# Designing a minibinder against YabA

A tyrosine in a loop of the target offers a binder both an aromatic ring to lean on and a hydroxyl group for hydrogen bonds. The target is YabA, a DNA replication initiation control protein from Lactobacillaceae, and the site extends from this loop across helices bearing hydrophobic and charged side chains.

Target sequence: MAQKDEFQKFDQLVQQSQDLSKKLQEMKDSISALLIENAELKIENENLRNRLDADTTNSKKTNVTNAHQNLVKLYNKGYHICRPMYGAHRNEAEGCAFCLGILNDTDNKSKAN

Starting binder, with 73 residues and four helices: SPPLAEYVVFIYVRILADAAERGDEAEYEEFREDLVAFIRENDPKAYRYYLKNGFEAFFARALRDDEEWQRRQ

Folding the sequences together gives this model.
Amino acid sequence: MAQKDEFQKFDQLVQQSQDLSKKLQEMKDSISALLIENAELKIENENLRNRLDADTTNSKKTNVTNAHQNLVKLYNKGYHICRPMYGAHRNEAEGCAFCLGILNDTDNKSKAN
Amino acid sequence: SPPLAEYVVFIYVRILADAAERGDEAEYEEFREDLVAFIRENDPKAYRYYLKNGFEAFFARALRDDEEWQRRQ
């Protein structure tokens, strides 16, 4: 009697675990679909803005600023961002004049409102 | 010349390739997370590709694009 009741409890727990696993997989699929839809909406939004603002730089200003900030971040982490050596680790004793030139060029474009 | 965002991706891809060659898992994961966050905010087409195909496919494509761009310099 008690032993049979324990087996029934185990069977119920196994079934509940399987149901939970299935629900988690369904949730993962739903989250993935939403993330892809979000990315597609961002692409469509960018395309529409480009068609409306084809002769302005306002729609691209934020992207240039964020990319510039990322270049500064990578340089400060000790990597070259210049055309000859990008992705290679820098010597920390001195700055790289080529990298700093790139940062000055992108900084000027960010400020050229 | 590639757009500035694509150039940033090329820098990340080179850092990641070097970290993988050296077996530096901590550096690899740090820059992989940074790269994914960067394309999420700055390159929606790359981010969509990453979501659909996974990071390994995205990385391989980006590495080939970087190598091709370098060969044409």

Nothing here is measured in an experiment: both structures and outcomes are computational predictions.

In the starting complex, that tyrosine, target Tyr86, meets the binder's first and fourth helices. The first helix also runs along target Ala67, Asn70, Leu71 and Leu74, the second reaches target Lys73, Lys77 and Tyr79, and the third lies near target Ile36, Glu40 and Ile43. All edits are to the binder. Each variant is made from and compared with the parent, the best design so far, and its edits are carried forward only if it ranks better.

1. What does Tyr7Gln do in the first helix? Result: It is predicted to weaken binding. Binder Tyr7 nestles against target Leu71, Ile81 and Tyr86 and hydrogen-bonds to the target backbone at Ile81, Cys82 and Arg83. Glutamine holds none of these contacts, and binder Arg14 loses its hydrogen bond to target Tyr86. A flexible amide apparently cannot replace a ring that both fills space and positions a hydroxyl.

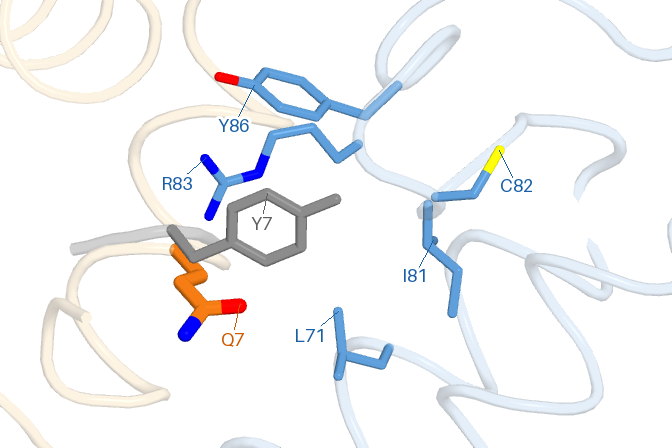
Tyr7Gln near target Leu71, Ile81, Cys82, Arg83 and Tyr86, with the old side chain gray, the new one orange and target residues blue. In every panel, a dashed line is a polar contact in that particular model; the text counts only contacts that most of the models share.

2. How does Leu4Pro+Lys52Gln, in the first and third helices, fare? Result: The variant ranks worse. Proline gives up the leucine's packing against target Ala67, Leu71 and Thr106, although binder Pro3 picks up Leu71. Glutamine stays against target Ile36 but lacks the charge for the lysine's salt bridge to target Glu40. Either loss could be responsible.

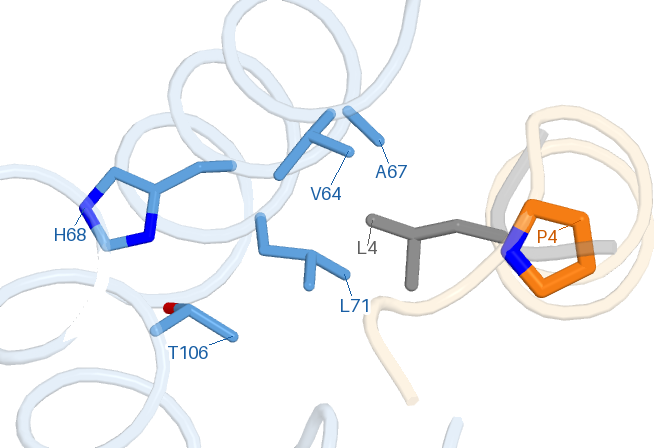
Leu4Pro beside target Ala67, Leu71 and Thr106.

3. What follows from Asp34Phe+Arg48Lys, in the second and third helices? Result: Predicted affinity is about the same. Position 34 exchanges salt bridges with target Lys73 and Lys77 for packing against Lys77. Position 48 leaves target Ile43 and gains a salt bridge to target Glu40. The changes may offset each other, or each may matter little.

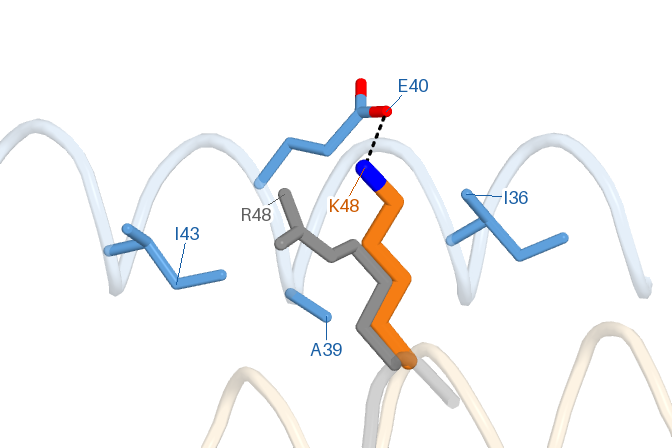
Arg48Lys with target Ile36, Ala39, Glu40 and Ile43.

4. What is the effect of Glu30Asp in the second helix? Result: The variant ranks about level with the parent. Glutamate forms a salt bridge with target Lys77, which aspartate, one carbon shorter, hardly reaches. That bridge seems dispensable, perhaps because binder Asp34 also pairs with the same lysine.

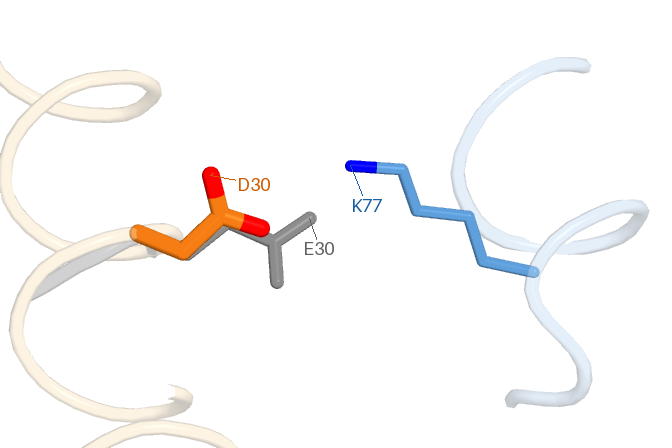
Glu30Asp and target Lys77.

5. How does Glu41Thr, late in the second helix, compare? Result: It is expected neither to help nor to hurt. The glutamate has no lasting partner on the target, and threonine only grazes target Asn66. Elsewhere, binder Gln73 gains a hydrogen bond to target Arg83, while binder Gln70 stops packing against target Tyr86.

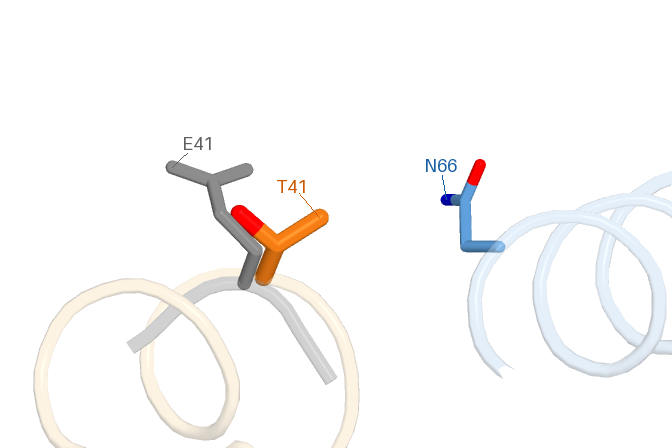
Glu41Thr near target Asn66.

6. What happens with Tyr12Trp+Glu27Trp, in the first and second helices? Result: Predicted affinity decreases. Binder Trp12 still covers target Asn70 and Leu74 but lacks the tyrosine's hydrogen bond to Asn70. Binder Trp27 keeps a hydrogen bond to target Tyr79 and adds packing there. Nearby, binder Val8, Phe31 and Asp34 lose their respective interactions with target Asn70, Leu74 and Lys77. The added bulk may unsettle the fit, though neither edit can be singled out.

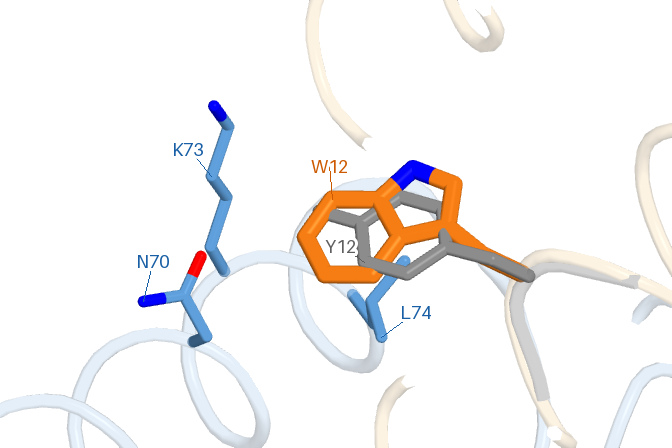
Tyr12Trp beside target Asn70, Lys73 and Leu74.

7. What comes of adding a hydroxyl in the second helix with Phe31Tyr? Result: Predicted binding is essentially unchanged. Phenylalanine lies against target Leu74, Lys77 and Tyr79, and tyrosine keeps only the latter two. Binder Phe10 meanwhile meets target Tyr86. Reaching Leu74 from this position appears to be optional.

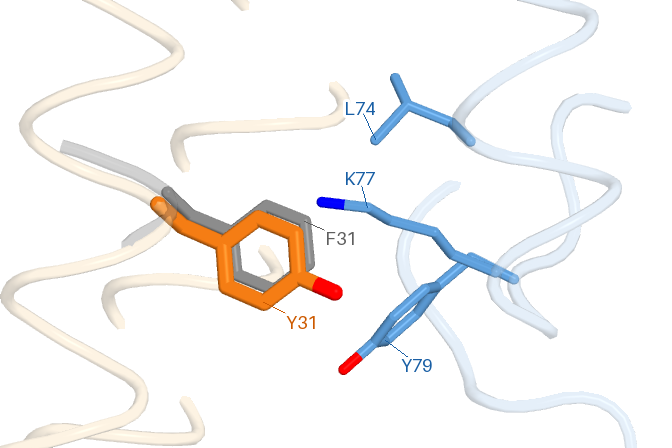
Phe31Tyr with target Leu74, Lys77 and Tyr79.

8. How does the combination Tyr7Ser+Phe31Tyr perform? Result: It is expected to be a weaker binder. Serine loses the tyrosine's packing and its hydrogen bonds to the target loop, and binder Arg14 again loses its bond to target Tyr86. Binder Tyr31 behaves as before. Since Phe31Tyr alone makes little difference, the likely cause is serine, whose hydroxyl sits on too short a side chain to stand in for tyrosine's.

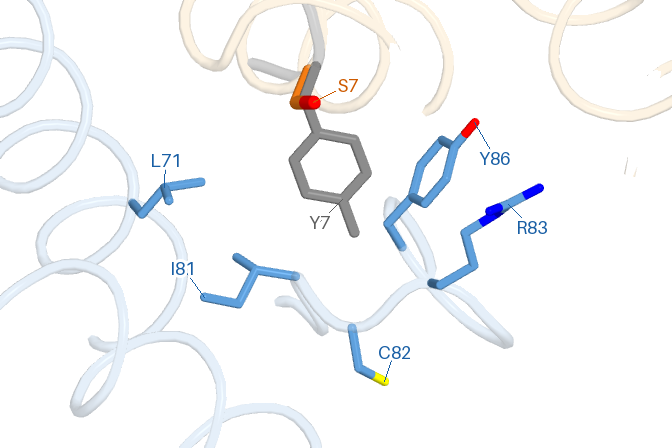
Tyr7Ser near target Leu71, Ile81, Cys82, Arg83 and Tyr86.

9. What does Tyr7Glu+Glu41Gln do? Result: The variant ranks far worse. Binder Glu7 forms a salt bridge with target Arg83, but the ring's packing and the backbone hydrogen bonds are gone, as are the contact of binder Val8 with target Asn70 and the bond from binder Arg14 to target Tyr86. Position 41 has no stable contact before or after. This points to position 7, where a charge probably suits the partly hydrophobic surroundings poorly.

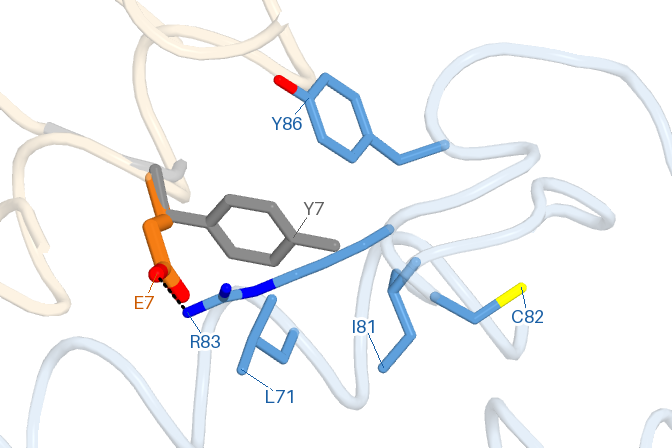
Tyr7Glu beside target Leu71, Ile81, Arg83 and Tyr86.

10. What about Tyr7Pro+Tyr12Thr, both in the first helix? Result: Predicted affinity decreases sharply. The binder cannot be placed reliably on the target, so there are no new contacts to interpret. The edits remove rings that engage the target loop and target Asn70 and Leu74, and proline may also distort the helix, but their shares of the loss are unknown.

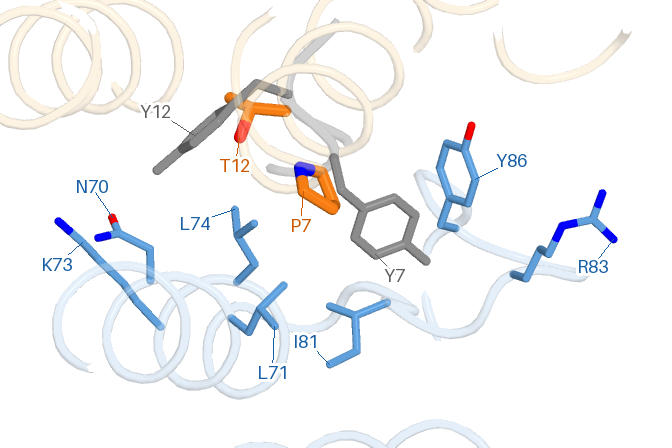
Tyr7Pro+Tyr12Thr with target Asn70, Leu71, Leu74, Ile81 and Tyr86.

11. How does Phe38Leu, in the second helix, fare? Result: It ranks about the same as the parent. Phenylalanine touches target Ala67 and Asn70, whereas leucine reaches only Asn70. A smaller hydrophobic side chain seems sufficient here.

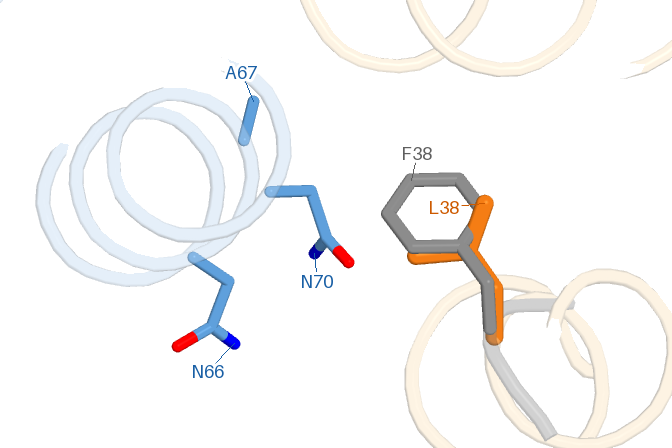
Phe38Leu near target Asn66, Ala67 and Asn70.

12. What follows from Ile15Tyr+Phe38Tyr, in the first and second helices? Result: Little change in binding is predicted. Binder Tyr15 keeps the isoleucine's contacts with target Tyr79 and Gly87, adds Tyr86 and Ala88, and hydrogen-bonds to the target backbone at His80, Gly87 and Ala88. Binder Tyr38 trades target Asn70 for Asn66. However, binder Leu4 leaves target Leu71, and binder Tyr7 loses its packing with target Ile81 and its bond to Cys82. The new contacts may simply come at the price of existing ones.

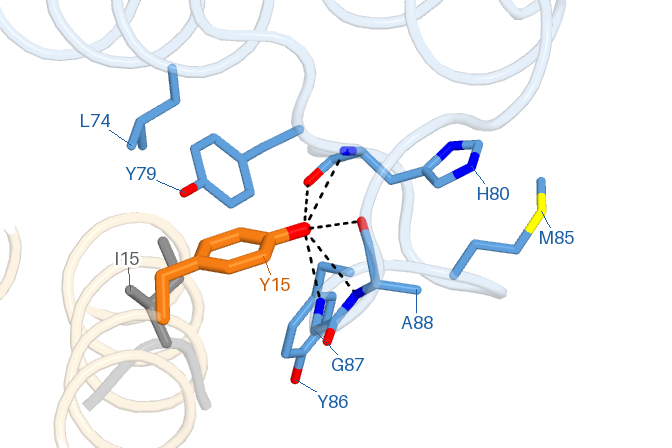
Ile15Tyr with target Tyr79, His80, Tyr86, Gly87 and Ala88.

13. What is the effect of Glu6Gln+Asp34Glu, in the same two helices? Result: Predicted affinity holds roughly steady. Position 6 has no persistent target contact in either form. At position 34, glutamate preserves the salt bridges to target Lys73 and Lys77, whose flexible side chains can presumably accommodate either length of acid.

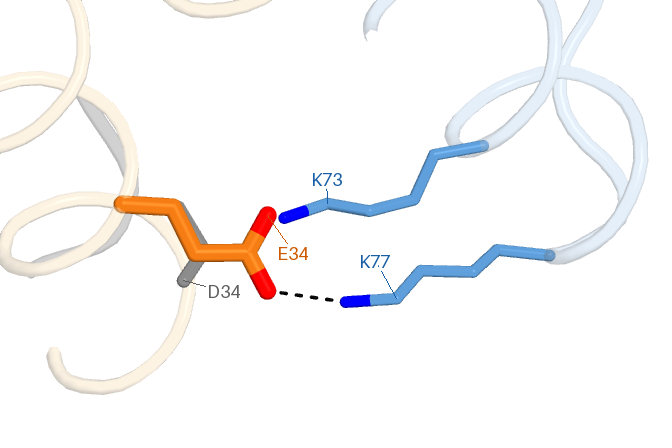
Asp34Glu beside target Lys73 and Lys77.

14. What happens with Glu27Pro, early in the second helix? Result: The variant ranks roughly alongside the parent. The glutamate's hydrogen bond to target Tyr79 gives way to a glancing contact. Binder Tyr7 gains packing against target Arg83, while binder Leu4, Val8 and Gln70 each lose some. The hydrogen bond appears inessential, and proline is often easier to accommodate near the start of a helix.

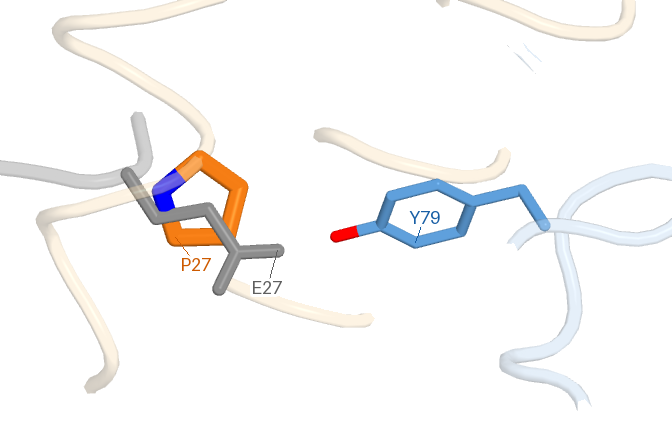
Glu27Pro and target Tyr79.

15. How does Tyr7Asp+Arg14Asn, in the first helix, compare? Result: The pair is expected to hurt binding. Aspartate replaces the tyrosine's packing and backbone bonds with a salt bridge to target Arg83. Binder Asn14 touches target Tyr86 without the arginine's hydrogen bond, and binder Trp69 and Gln70 no longer pack against that ring. Losing Tyr7 is a plausible cause, given the earlier variants, but Arg14Asn may contribute.

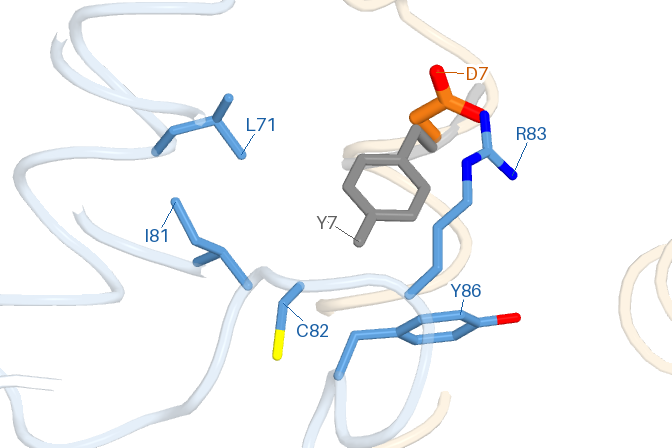
Tyr7Asp near target Leu71, Ile81, Arg83 and Tyr86.

16. What does the hydrophobic replacement Glu41Met do? Result: Expected binding stays about the same. Neither side chain settles against the target. Binder Asn42 loses its hydrogen bond to target Asn66, and binder Lys45 and Arg48 leave target Ile43, which suggests that these contacts contribute little.

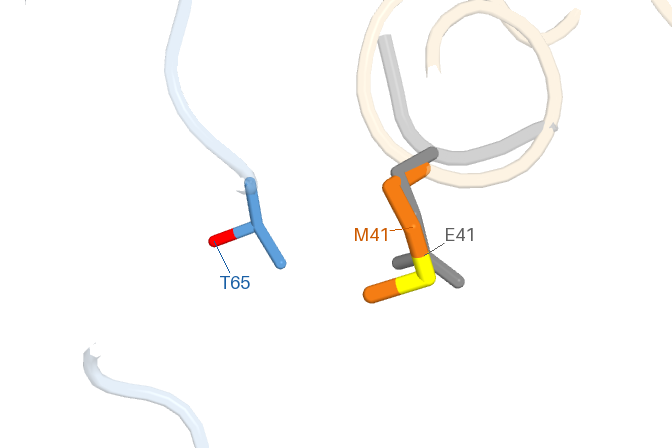
Glu41Met and target Thr65.

17. What comes of Phe31Met in the second helix? Result: It is predicted to strengthen binding, and the variant becomes the parent. Methionine keeps the phenylalanine's contacts with target Lys77 and Tyr79 and drops Leu74, while binder Glu27 gains a hydrogen bond to target His89. Tyrosine at position 31 touches the same residues with no benefit, so those contacts alone do not explain the gain. A flexible side chain may let its neighbors settle more comfortably against the loop.

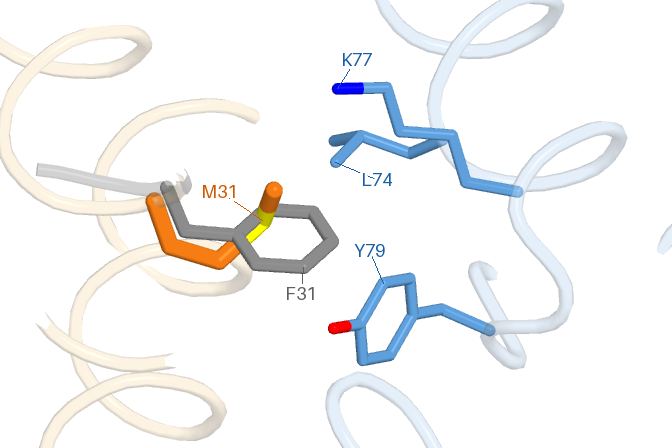
Phe31Met with target Leu74, Lys77 and Tyr79.

18. How does Pro2Ile+Ala5Glu, in the opening loop and first helix, fare? Result: Predicted affinity increases, and both edits join Phe31Met in the parent. Binder Pro2 has no stable contact, but Ile2 forms a hydrogen bond with target Ala112, backbone to backbone. Binder Glu5 rests against target Ala67, which alanine only brushes. Binder Leu4 shifts from target Thr106 to Ser110, adding another bond between backbones, and binder Ser1 meets target Asn113. A backbone hydrogen bond between binder Arg40 and target Lys42 is lost. Removing proline may free the chain to pair with the target's tail, though neither edit is tested alone.

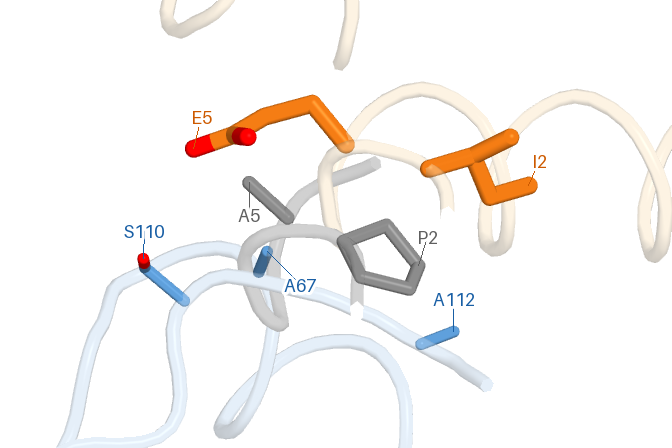
Pro2Ile+Ala5Glu beside target Ala67, Ser110 and Ala112.

19. What is the effect of Arg22Thr, late in the first helix? Result: The variant ranks about even with the parent, which is retained. Arginine only skims target His89, and threonine finds no lasting partner, consistent with a position at the rim of the interface. Binder Leu4 also loses its packing against target Ser110, at no evident cost.

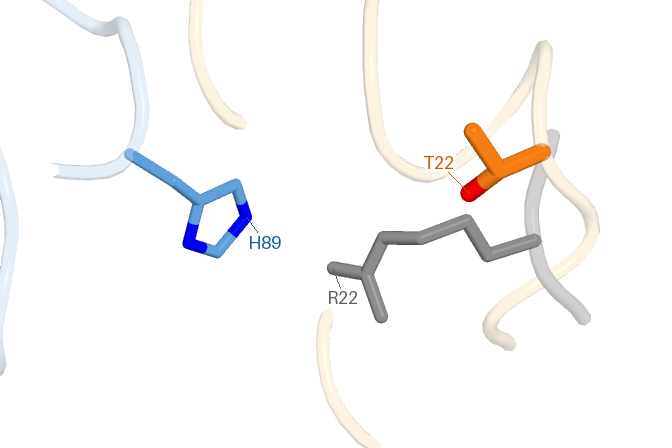
Arg22Thr near target His89.

The best design overall carries Pro2Ile+Ala5Glu+Phe31Met. It ranks far better than the starting binder, and its interface is predicted with confidence.

Final sequence: SIPLEEYVVFIYVRILADAAERGDEAEYEEMREDLVAFIRENDPKAYRYYLKNGFEAFFARALRDDEEWQRRQ

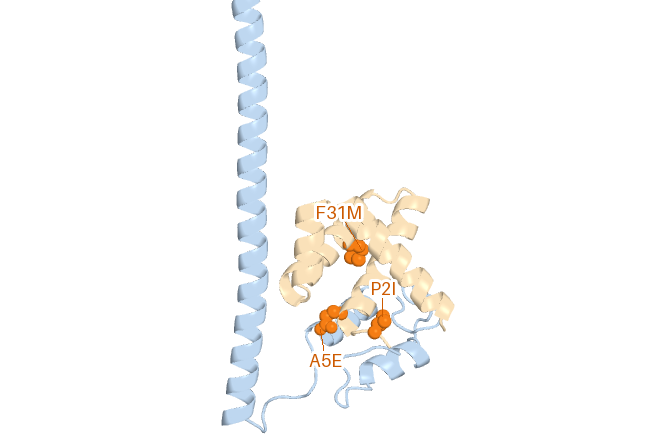
The whole final complex, with the target pale blue, the binder pale orange and the side chains changed by Pro2Ile+Ala5Glu+Phe31Met as orange spheres.

What does YabA want from a binder? The predictions most clearly favor keeping tyrosine at binder position 7, with its ring against target Leu71, Ile81 and Tyr86 and its hydrogen bonds to the loop backbone. Every variant with a smaller polar residue, an acid or proline there ranks worse, even when a salt bridge to target Arg83 forms. Around it, the modelled interface rests on hydrophobic binder Leu4, Val8, Ile11 and Ile15, on binder Tyr12 bonding to target Asn70, and on binder Arg14, Asp66, Trp69 and Gln70 surrounding target Tyr86. None of these is tested by a single edit, but the paired variants argue for caution with proline at position 4 and with tryptophans at 12 and 27.

The predictions also favor methionine over phenylalanine or tyrosine at binder position 31, against target Lys77 and Tyr79, and Ile2 together with Glu5, with the binder's first residues lying along the target's tail. They are largely indifferent to the changes tried at binder positions 22, 30, 34 and 38, and to threonine or methionine at 41. Overall, they favor extending the interface at its edges while avoiding edits that loosen the first helix's hold on the Tyr86 loop.